Biochemist: The target is a globin domain-containing protein from Sulfurimonadaceae, and its helical surface mixes hydrophobic side chains with serines and charged groups. How does an antibody Fv cover the greasy parts without stranding the polar ones?

Target: MIPEEHFKNLQKSAPKVAENIHEITERTFTLLFDAHPELKVLFKDVSREYPREFGSAVLALSSLIDRPDKLQLFAVKFKAMHPSVSPEAFGFMFEALLRAMKQVMGLKALPKAINAWDAAITHFREHYL

Starting Fv: VH: QVQLLESGAVLARPGTSVKISCKASGFTLTDYDMHWVKQRPGQGLEWIGGNNADDGSTMYDPKFQGRVTITADTSTSTVFMELSSLRSEDTAVYYCARGDHARFDYWGQGTLVTVSS VL: DIQMTQSPSSLSASVGDRVTITCKASQDVYNQLSWYQQKPEKAPKSLIYYSFLLDDGVPSRFSGSGSGTDYTLTISSLQPEDFATYYCLQLFSSIPTFGGGTKVEIK

In silico complex, binder last:
């Protein structure tokens, strides 16, 4: 479980992330592949819908982070979407996601919102992936 | 135990206002969004608006164009919906519901508002 | 506003039948879609959220699937207590919208 302050800030920021999710996810993969071009092969056979599917997963995290049983079920499905992606590569993906949130949302990216998303992502990665 | 208990049925005349309540128990009101949903007789569900009692933010469907006001009283754990300038098509059951951004997980029993001339 | 087109508007089926109800969104809702069951003169009851997760106490014969704009609720073996109207709801946008409903009648 993440601290209550982060949970509240996650819930409050989720609608703004959703408004920008298409651009955030496209930017995420641009940043990821610029920094780690070797990772492109892990996504070579995934459909063009993959950024959308990743975006859906990001939005779900805000709703599930306080439900360990449901978050576990979600994590199983999330890993099945990425059978060749190592824990280290997930780390790079989530770093790129946080950078993309900052870049796309600009002044709307309040530090406490970004910190809340970082806390949720870190918890998910460390305990479920 | 989460429970949403709505106020009783209302008979109103056109052009007047109605204010209905939704008392929450079993959870802290400021931790969730609260929503109001309209259902006309024999018709589907229609979202009216929602409120976050923690910061007072409110959102409305444009179809209700300033005729609806949703408020909350955290000291009594109660959410209110006031609908003004009543018309015959406002005859409906009005539900309150608790939301957590994924779904509306708990619903009130519904309040019948009848608008008749 | 995101328009939700739910089909069929009504259907009749026998006990034991597999029933499929669909919702189509006017734009991607990123799996932020939930399903509700409403029996006559009762409040709706949450069945499924995030397009596929069963809410607590919901029988396993209910399932949800889909992504993007196309979502499906399935009842694998219809029971007499499943006579009800079913609604989808998108919660992706700041203005949630319901589908028009599907009335399921038992033959």
């Amino acid at each position: 479980m993440i601290p209550e302050e982060h949970f509240k800030n996650l819930q409050k920021s989720a609608p703004k992330v959703a408004e920008n999710i298409h651009e955030i996810t496209e930017r995420t993969f641009t940043l990821l592949f610029d920094a780690h071009p070797e990772l492109k092969v892990l996504f070579k056979d995934v459909s063009r819908e993959y950024p959308r599917e990743f975006g859906s997963a990001v939005l779900a995290l805000s709703s599930l982070i306080d439900r360990p049983d449901k978050l576990q079920l979600f994590a199983v499905k999330f890993k099945a979407m990425h059978p060749s992606v190592s824990p280290e590569a997930f780390g790079f993906m989530f770093e790129a996601l946080l950078r993309a949130m900052k870049q796309v949302m600009g002044l709307k990216a309040l530090p406490k919102a970004i910190n809340a998303w970082d806390a949720a992502i870190t918890h998910f990665r460390e305990h479920y992936l | 135990q989460v429970q949403l208990l709505e106020s009783g049925a209302v008979l109103a005349r056109p052009g007047t206002s109605v204010k209905i309540s939704c008392k929450a128990s079993g959870f802290t009101l400021t931790d969730y969004d609260m929503h109001w949903v309209k259902q006309r007789p024999g018709q589907g569900l229609e979202w009216i608006g929602g409120n976050n009692a923690d910061d007072g933010s409110t959102m409305y469907d444009p179809k209700f164009q300033g005729r609806v006001t949703i408020t909350a009283d955290t000291s009594t754990s109660t959410v209110f919906m006031e609908l003004s300038s009543l018309r015959s098509e406002d005859t409906a059951v009005y539900y309150c519901a608790r939301g957590d951004h994924a779904r509306f997980d708990y619903w009130g029993q519904g309040t019948l508002v009848t608008v008749s001339s | 506003d995101i328009q939700m087109t739910q089909s069929p508007s009504s259907l009749s089926a026998s006990v034991g039948d597999r029933v499929t109800i669909t919702c189509k969104a006017s734009q991607d809702v990123y799996n932020q879609l939930s399903w509700y069951q409403q029996k006559p003169e009762k409040a709706p009851k949450s069945l499924i959220y995030y397009s596929f997760l069963l809410d607590d106490g919901v029988p396993s014969r209910f399932s949800g699937s889909g992504s993007g704009t196309d979502y499906t609720l399935t009842i694998s073996s219809l029971q007499p207590e499943d006579f009800a109207t079913y609604y989808c709801l998108q919660l992706f946008s700041s203005i949630p919208t319901f589908g028009g409903g599907t009335k399921v009648e038992i033959k």

Structural biologist: The structures and effects on binding are all a prediction model's guesses, presumably reasonable but not measured. Binder residues carry VH or VL, numbered sequentially along each chain; the others are the target's.

Biochemist: Step 1 is VH D55V in CDR-H2 with VH R103F in CDR-H3. The starting Fv has no reliable placement, so its contacts are unknown. Does this variant bind better or worse?

Structural biologist: Worse; predicted binding drops. It has no reliable placement either, so contacts cannot say why.

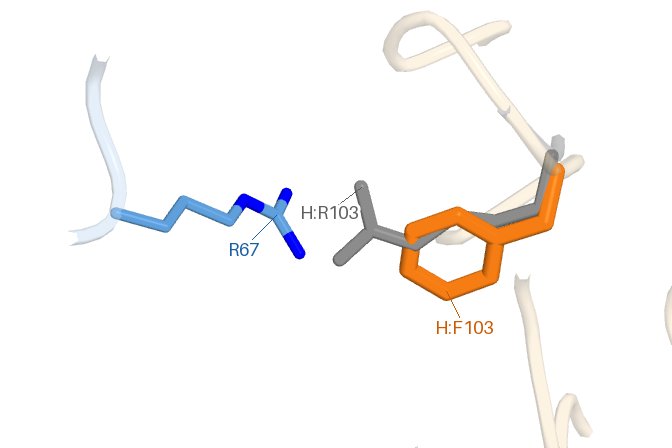
VH R103F near target R67, with the old side chain gray, the new one orange and the target blue. Throughout, dashed lines are the polar contacts of just the one model drawn; the text counts only contacts that most of the models share.

Biochemist: Step 2, again from the start, pairs VL L53A in CDR-L2 with VL F92D in CDR-L3. Would it impair recognition?

Structural biologist: Yes, modelled recognition suffers, and the pose remains uncertain. Losing hydrophobic surface is a possible cause.

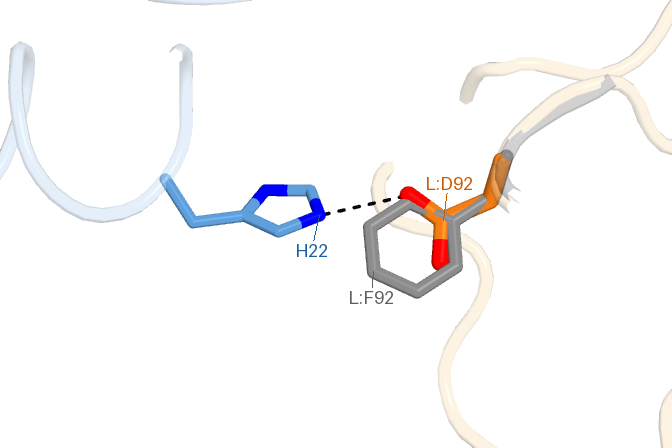
VL F92D near target H22, with the old binder laid onto the new pose.

Biochemist: Would step 3, VH D54Y with VH D55N, count as affinity-maturing?

Structural biologist: No, it erodes predicted affinity. Removing these CDR-H2 charges yields no interpretable interface, and the starting design stays.

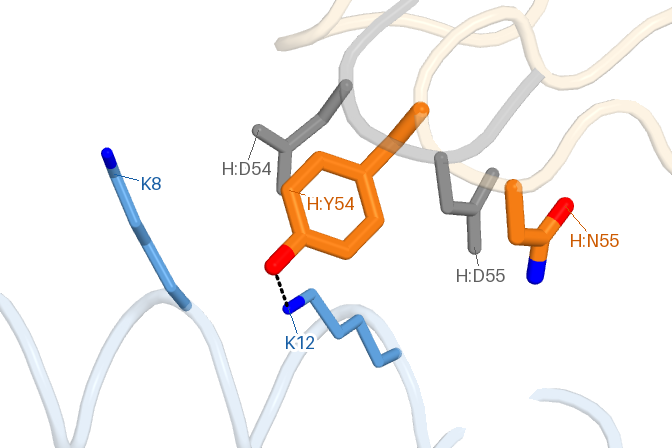
VH D54Y and VH D55N near target K8 and K12.

Biochemist: Is step 4, VH H101R in CDR-H3, a gain or a loss?

Structural biologist: A predicted gain, making it the best design so far. A credible pose appears, with the arginine against target A14 and P15. Its longer reach may help seat the loop.

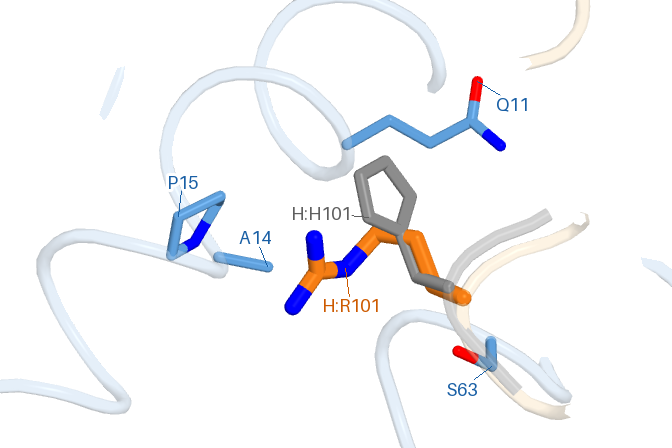
VH H101R with target Q11, A14, P15 and S63.

Biochemist: Step 5 adds VH N52I, at a CDR-H2 position without a consistent target contact. Better or worse?

Structural biologist: Worse, by prediction. The isoleucine finds no partner either, so the effect looks indirect. VH R101 trades target P15 for Q11 and S63, VH D54 loses its salt bridge to K12, and VL Q32 leaves L59.

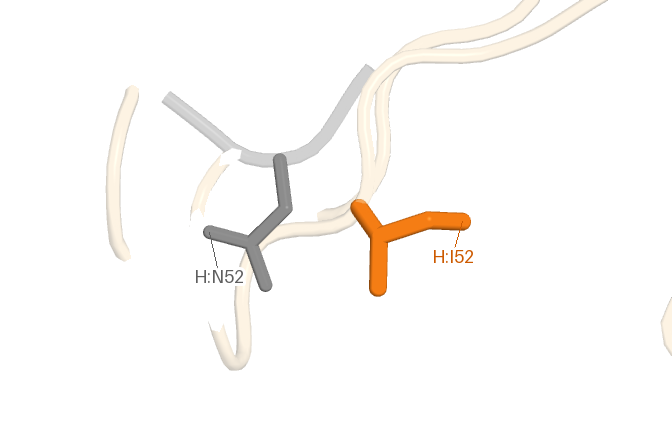
VH N52I, with the old binder laid onto the new pose and no target residue close enough to draw.

Biochemist: Step 6 is VL Y50M with VL D56W in CDR-L2. The tyrosine rests on target A60 and S63, hydrogen-bonding to the latter; the aspartate pairs with K70 but lies near the like-charged D69. Is recognition impaired?

Structural biologist: Severely, in the model, and the pose becomes uncertain. Neither replacement can reproduce those polar bonds, so either could be responsible.

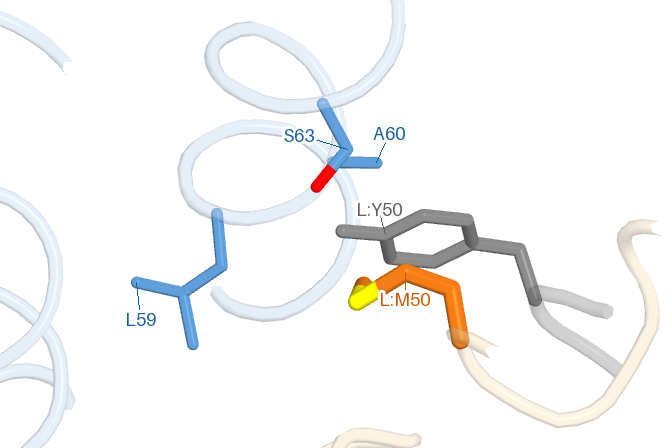
VL Y50M with target L59, A60 and S63.

Biochemist: Step 7 combines VH F104L, at a position with no lasting target contact, and VL F52W, whose phenylalanine lies against K77. Does affinity mature?

Structural biologist: Yes, predicted affinity improves, and both mutations carry forward. The tryptophan reaches target F74 as well as K77. Its broader ring may help, but so may the leucine, by adjusting CDR-H3.

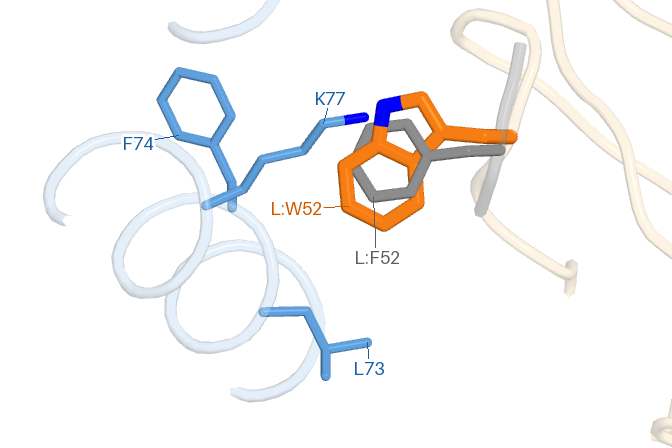
VL F52W with target L73, F74 and K77.

Biochemist: Step 8 brings VH Y32L, VH D100E, VL Y30K and VL D56P. VH Y32 grazes target Q11 and D66, and VH D100 grazes S63. VL Y30 covers I21, R52, G55, S56 and L59, while VL D56 pairs with R67, near D69. Gain or loss?

Structural biologist: A large predicted loss, leaving no dependable pose. Lysine seems ill suited to a partly hydrophobic patch beside target R52, though any of the four mutations could contribute.

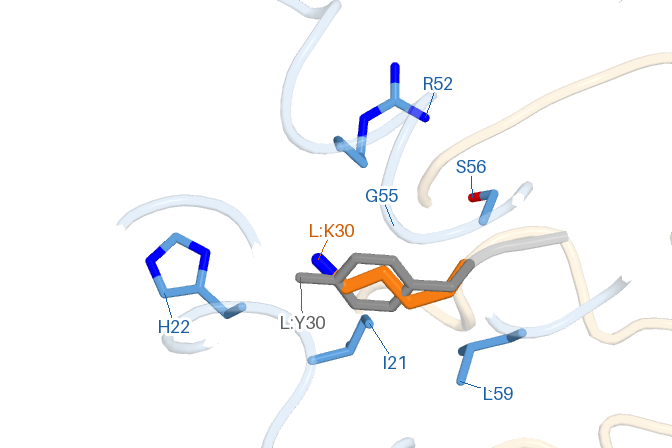
VL Y30K laid onto the earlier design's pose, with target I21, R52, S56 and L59.

Biochemist: Step 9 pairs VH G99D with the reversion VL W52F. The glycine has no regular target partner, and the tryptophan touches F74 and K77. If I order this variant, should I expect better or worse binding?

Structural biologist: Better; computed binding improves, and both are kept. Phenylalanine holds the same partners, so tryptophan seems unnecessary. The aspartate makes no stable target contact but may reshape CDR-H3: VH D100 gains a backbone hydrogen bond to target R67, and VH R101 gains one to S63 plus a salt bridge to D66. The links from VH D54 to K12 and VH R101 to P15 go.

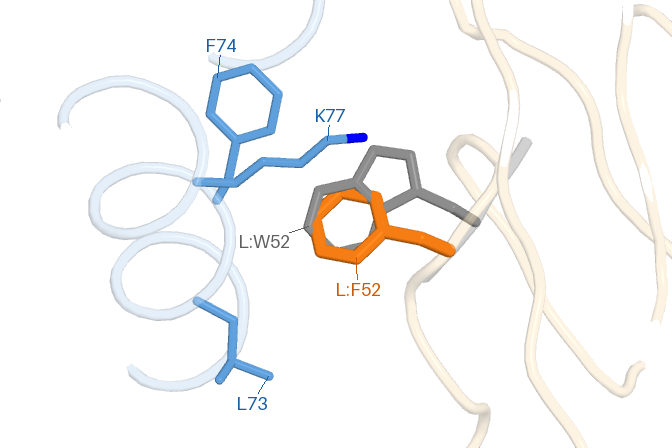
VL W52F with target L73, F74 and K77.

Biochemist: Step 10 is VL D56N alone, where the aspartate now forms a salt bridge with target K70. Suppose I say it impairs recognition. True?

Structural biologist: True, and the predicted drop is large. Asparagine has no firm contact, and VL Y49 also leaves K70, although VH D54 regains K12. The charge probably helps hold K70 against this version of the binder.

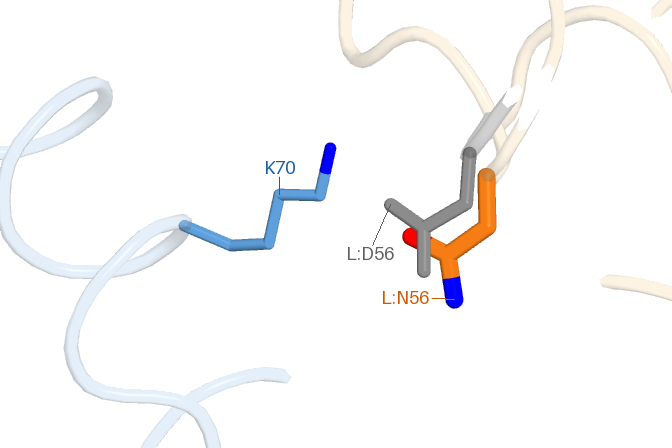
VL D56N with target K70.

Biochemist: Step 11 is VL Y30F in CDR-L1. The tyrosine covers target I21, R52, G55, S56 and L59, and its backbone hydrogen-bonds to S56. Is that affinity-maturing?

Structural biologist: No, expected affinity erodes. Phenylalanine keeps the backbone bond and most of the packing, but no longer presses on S56, suggesting that the hydroxyl completes the fit. New salt bridges from VH D31 to target K8 and VH D54 to K12 do not compensate.

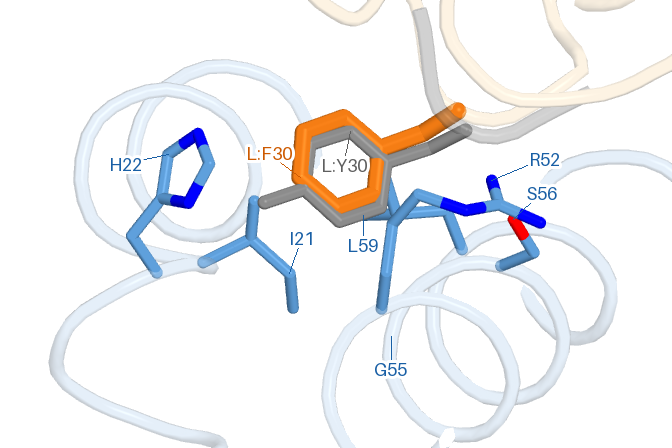
VL Y30F with target I21, R52, S56 and L59.

Biochemist: Step 12 combines VH A102V, VL Q32K, VL Y49F and VL D56N. The alanine brushes target S63 and R67, and the glutamine brushes L59. The framework tyrosine leans on K70, which the aspartate pairs with. Gain or loss?

Structural biologist: Seemingly a gain in the model, and all four carry forward. Valine packs against target S63, lysine lies along L59 and hydrogen-bonds to S63, and phenylalanine stays on K70. Asparagine only skims K70, and VH R101 loses its backbone bond to S63. Closer packing may outweigh the lost salt bridge, so a mutation that hurts alone can survive in combination.

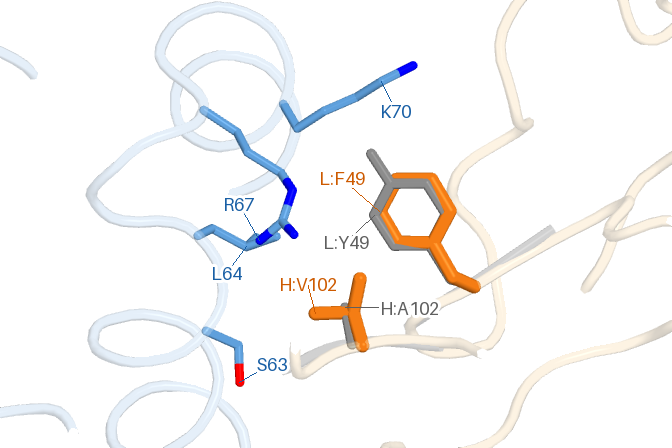
VL Y49F and VH A102V with target S63, L64, R67 and K70.

Biochemist: Step 13 is VL Y30A, with the tyrosine still spanning the patch around target I21 and L59. Better or worse than the best design so far?

Structural biologist: Far worse, as modelled. Alanine retains only S56, backbone bond included, and VL K32 comes off L59. A methyl group presumably cannot fill the ring's space.

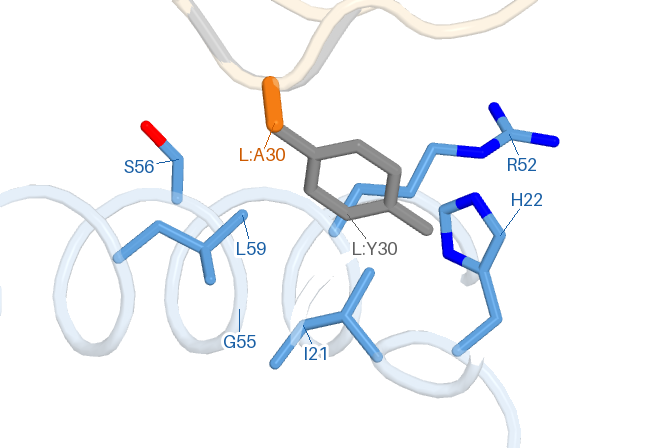
VL Y30A with target I21, R52, S56 and L59.

Biochemist: Step 14, VL Y30D, puts an acid where that ring meets target R52 and its neighbours. Would recognition be impaired?

Structural biologist: Yes, predicted recognition falls sharply, with no trustworthy pose. Any attraction to R52 probably cannot repay the lost packing and the cost of burying a carboxylate.

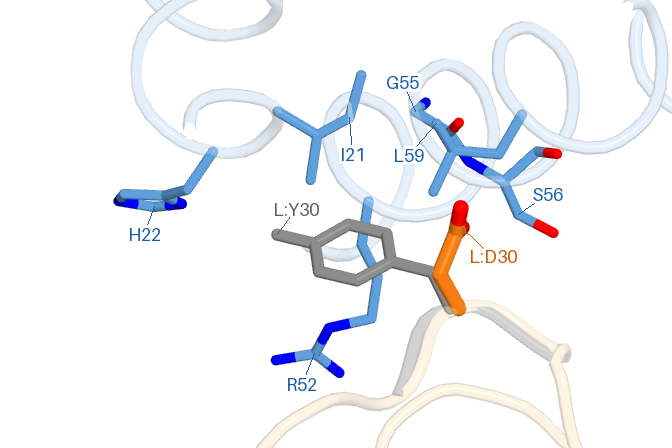
VL Y30D laid onto the earlier design's pose, with target I21, R52, S56 and L59.

Biochemist: Step 15 is VH D100F with VL Y50T. The aspartate holds target R67 by a salt bridge and a backbone hydrogen bond; the tyrosine sits on A60 and bonds to the backbone of S56 and A60. Does this mature affinity?

Structural biologist: No, computed affinity erodes badly, and the placement becomes unclear. Phenylalanine cannot form the salt bridge and threonine probably lacks the reach, but their effects cannot be separated.

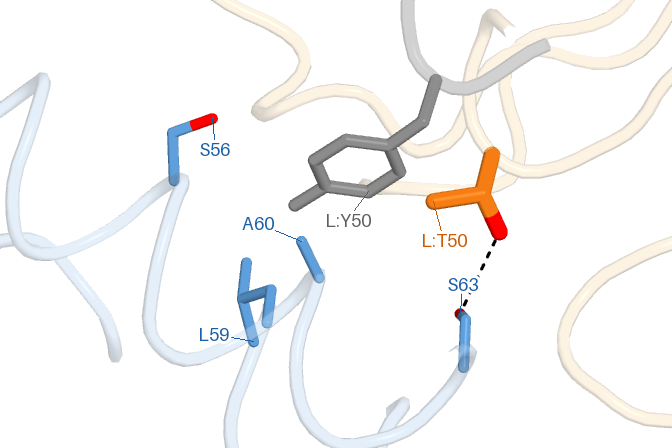
VL Y50T with target S56, L59, A60 and S63.

Biochemist: Step 16 is VL N31G, replacing a CDR-L1 asparagine that hydrogen-bonds to target S56. Gain or loss?

Structural biologist: A predicted gain, and it is kept. Glycine hardly meets S56, but VL Y50 now packs against S63 and F74. Removing the side chain, or freeing the backbone, may let that ring settle closer.

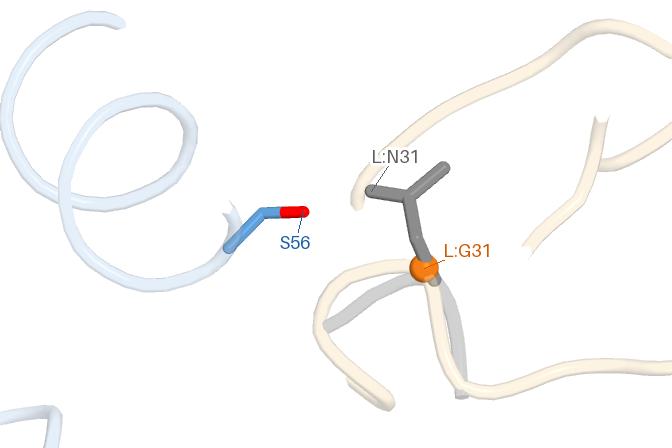
VL N31G with target S56.

Biochemist: Step 17 pairs VL Y30S with VL F92Y. The tyrosine covers its usual patch, and the phenylalanine touches target A18, I21 and L59. Better or worse?

Structural biologist: Much worse in predicted binding. Serine touches only S56, and the new tyrosine swaps hydrophobic packing for a hydrogen bond to the backbone of A18. VL D28 gains a bond to H22, but VL K32 leaves L59, and VL Y50 loses F74 and its bond to S56. Uncovering I21 and L59 is a plausible cause.

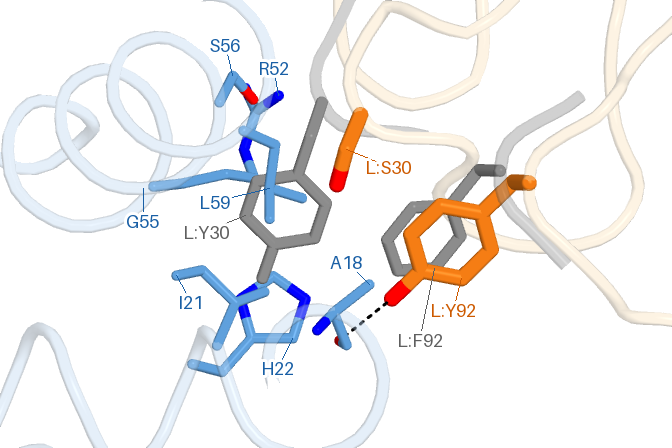
VL Y30S and VL F92Y with target A18, I21, H22, S56 and L59.

Biochemist: Which design comes out best overall?

Structural biologist: The one from step 16, predicted to bind far better than the start, with a confidently modelled interface. It carries G99D, H101R, A102V and F104L in VH, and N31G, Q32K, Y49F and D56N in VL.

Its sequence: VH: QVQLLESGAVLARPGTSVKISCKASGFTLTDYDMHWVKQRPGQGLEWIGGNNADDGSTMYDPKFQGRVTITADTSTSTVFMELSSLRSEDTAVYYCARDDRVRLDYWGQGTLVTVSS VL: DIQMTQSPSSLSASVGDRVTITCKASQDVYGKLSWYQQKPEKAPKSLIFYSFLLDNGVPSRFSGSGSGTDYTLTISSLQPEDFATYYCLQLFSSIPTFGGGTKVEIK

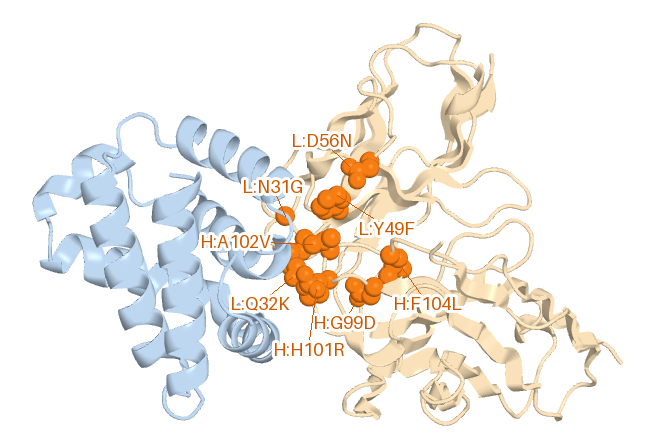
The whole final complex, target pale blue and binder pale orange, with side chains that differ from the start as orange spheres.

Biochemist: So what does this target want from a binder?

Structural biologist: The predictions favor aromatic rings over its helices. The clearest case is tyrosine at VL 30, covering target I21, R52, G55, S56 and L59. VL F92 shares I21 and L59, VL Y50 lies over A60, S63 and F74 while bonding to the target backbone, VL F52 meets F74 and K77, and VL L53 covers L64 and L73. Those positions change only alongside others, so their individual preferences are less certain.

Around that core, the models favor complementary charges: VH R101 with target D66, VH D100 with R67, and VL D28 with R52. They also favor glycine at VL 31 and, as a group, VH V102, VL K32 and VL F49 against S63, L59 and K70 respectively.

They argue against small or charged residues at VL 30, where even phenylalanine falls short, and against neutralizing VL D56 without accompanying mutations. On this surface, a new hydrogen bond appears to be a poor trade for a well-seated ring.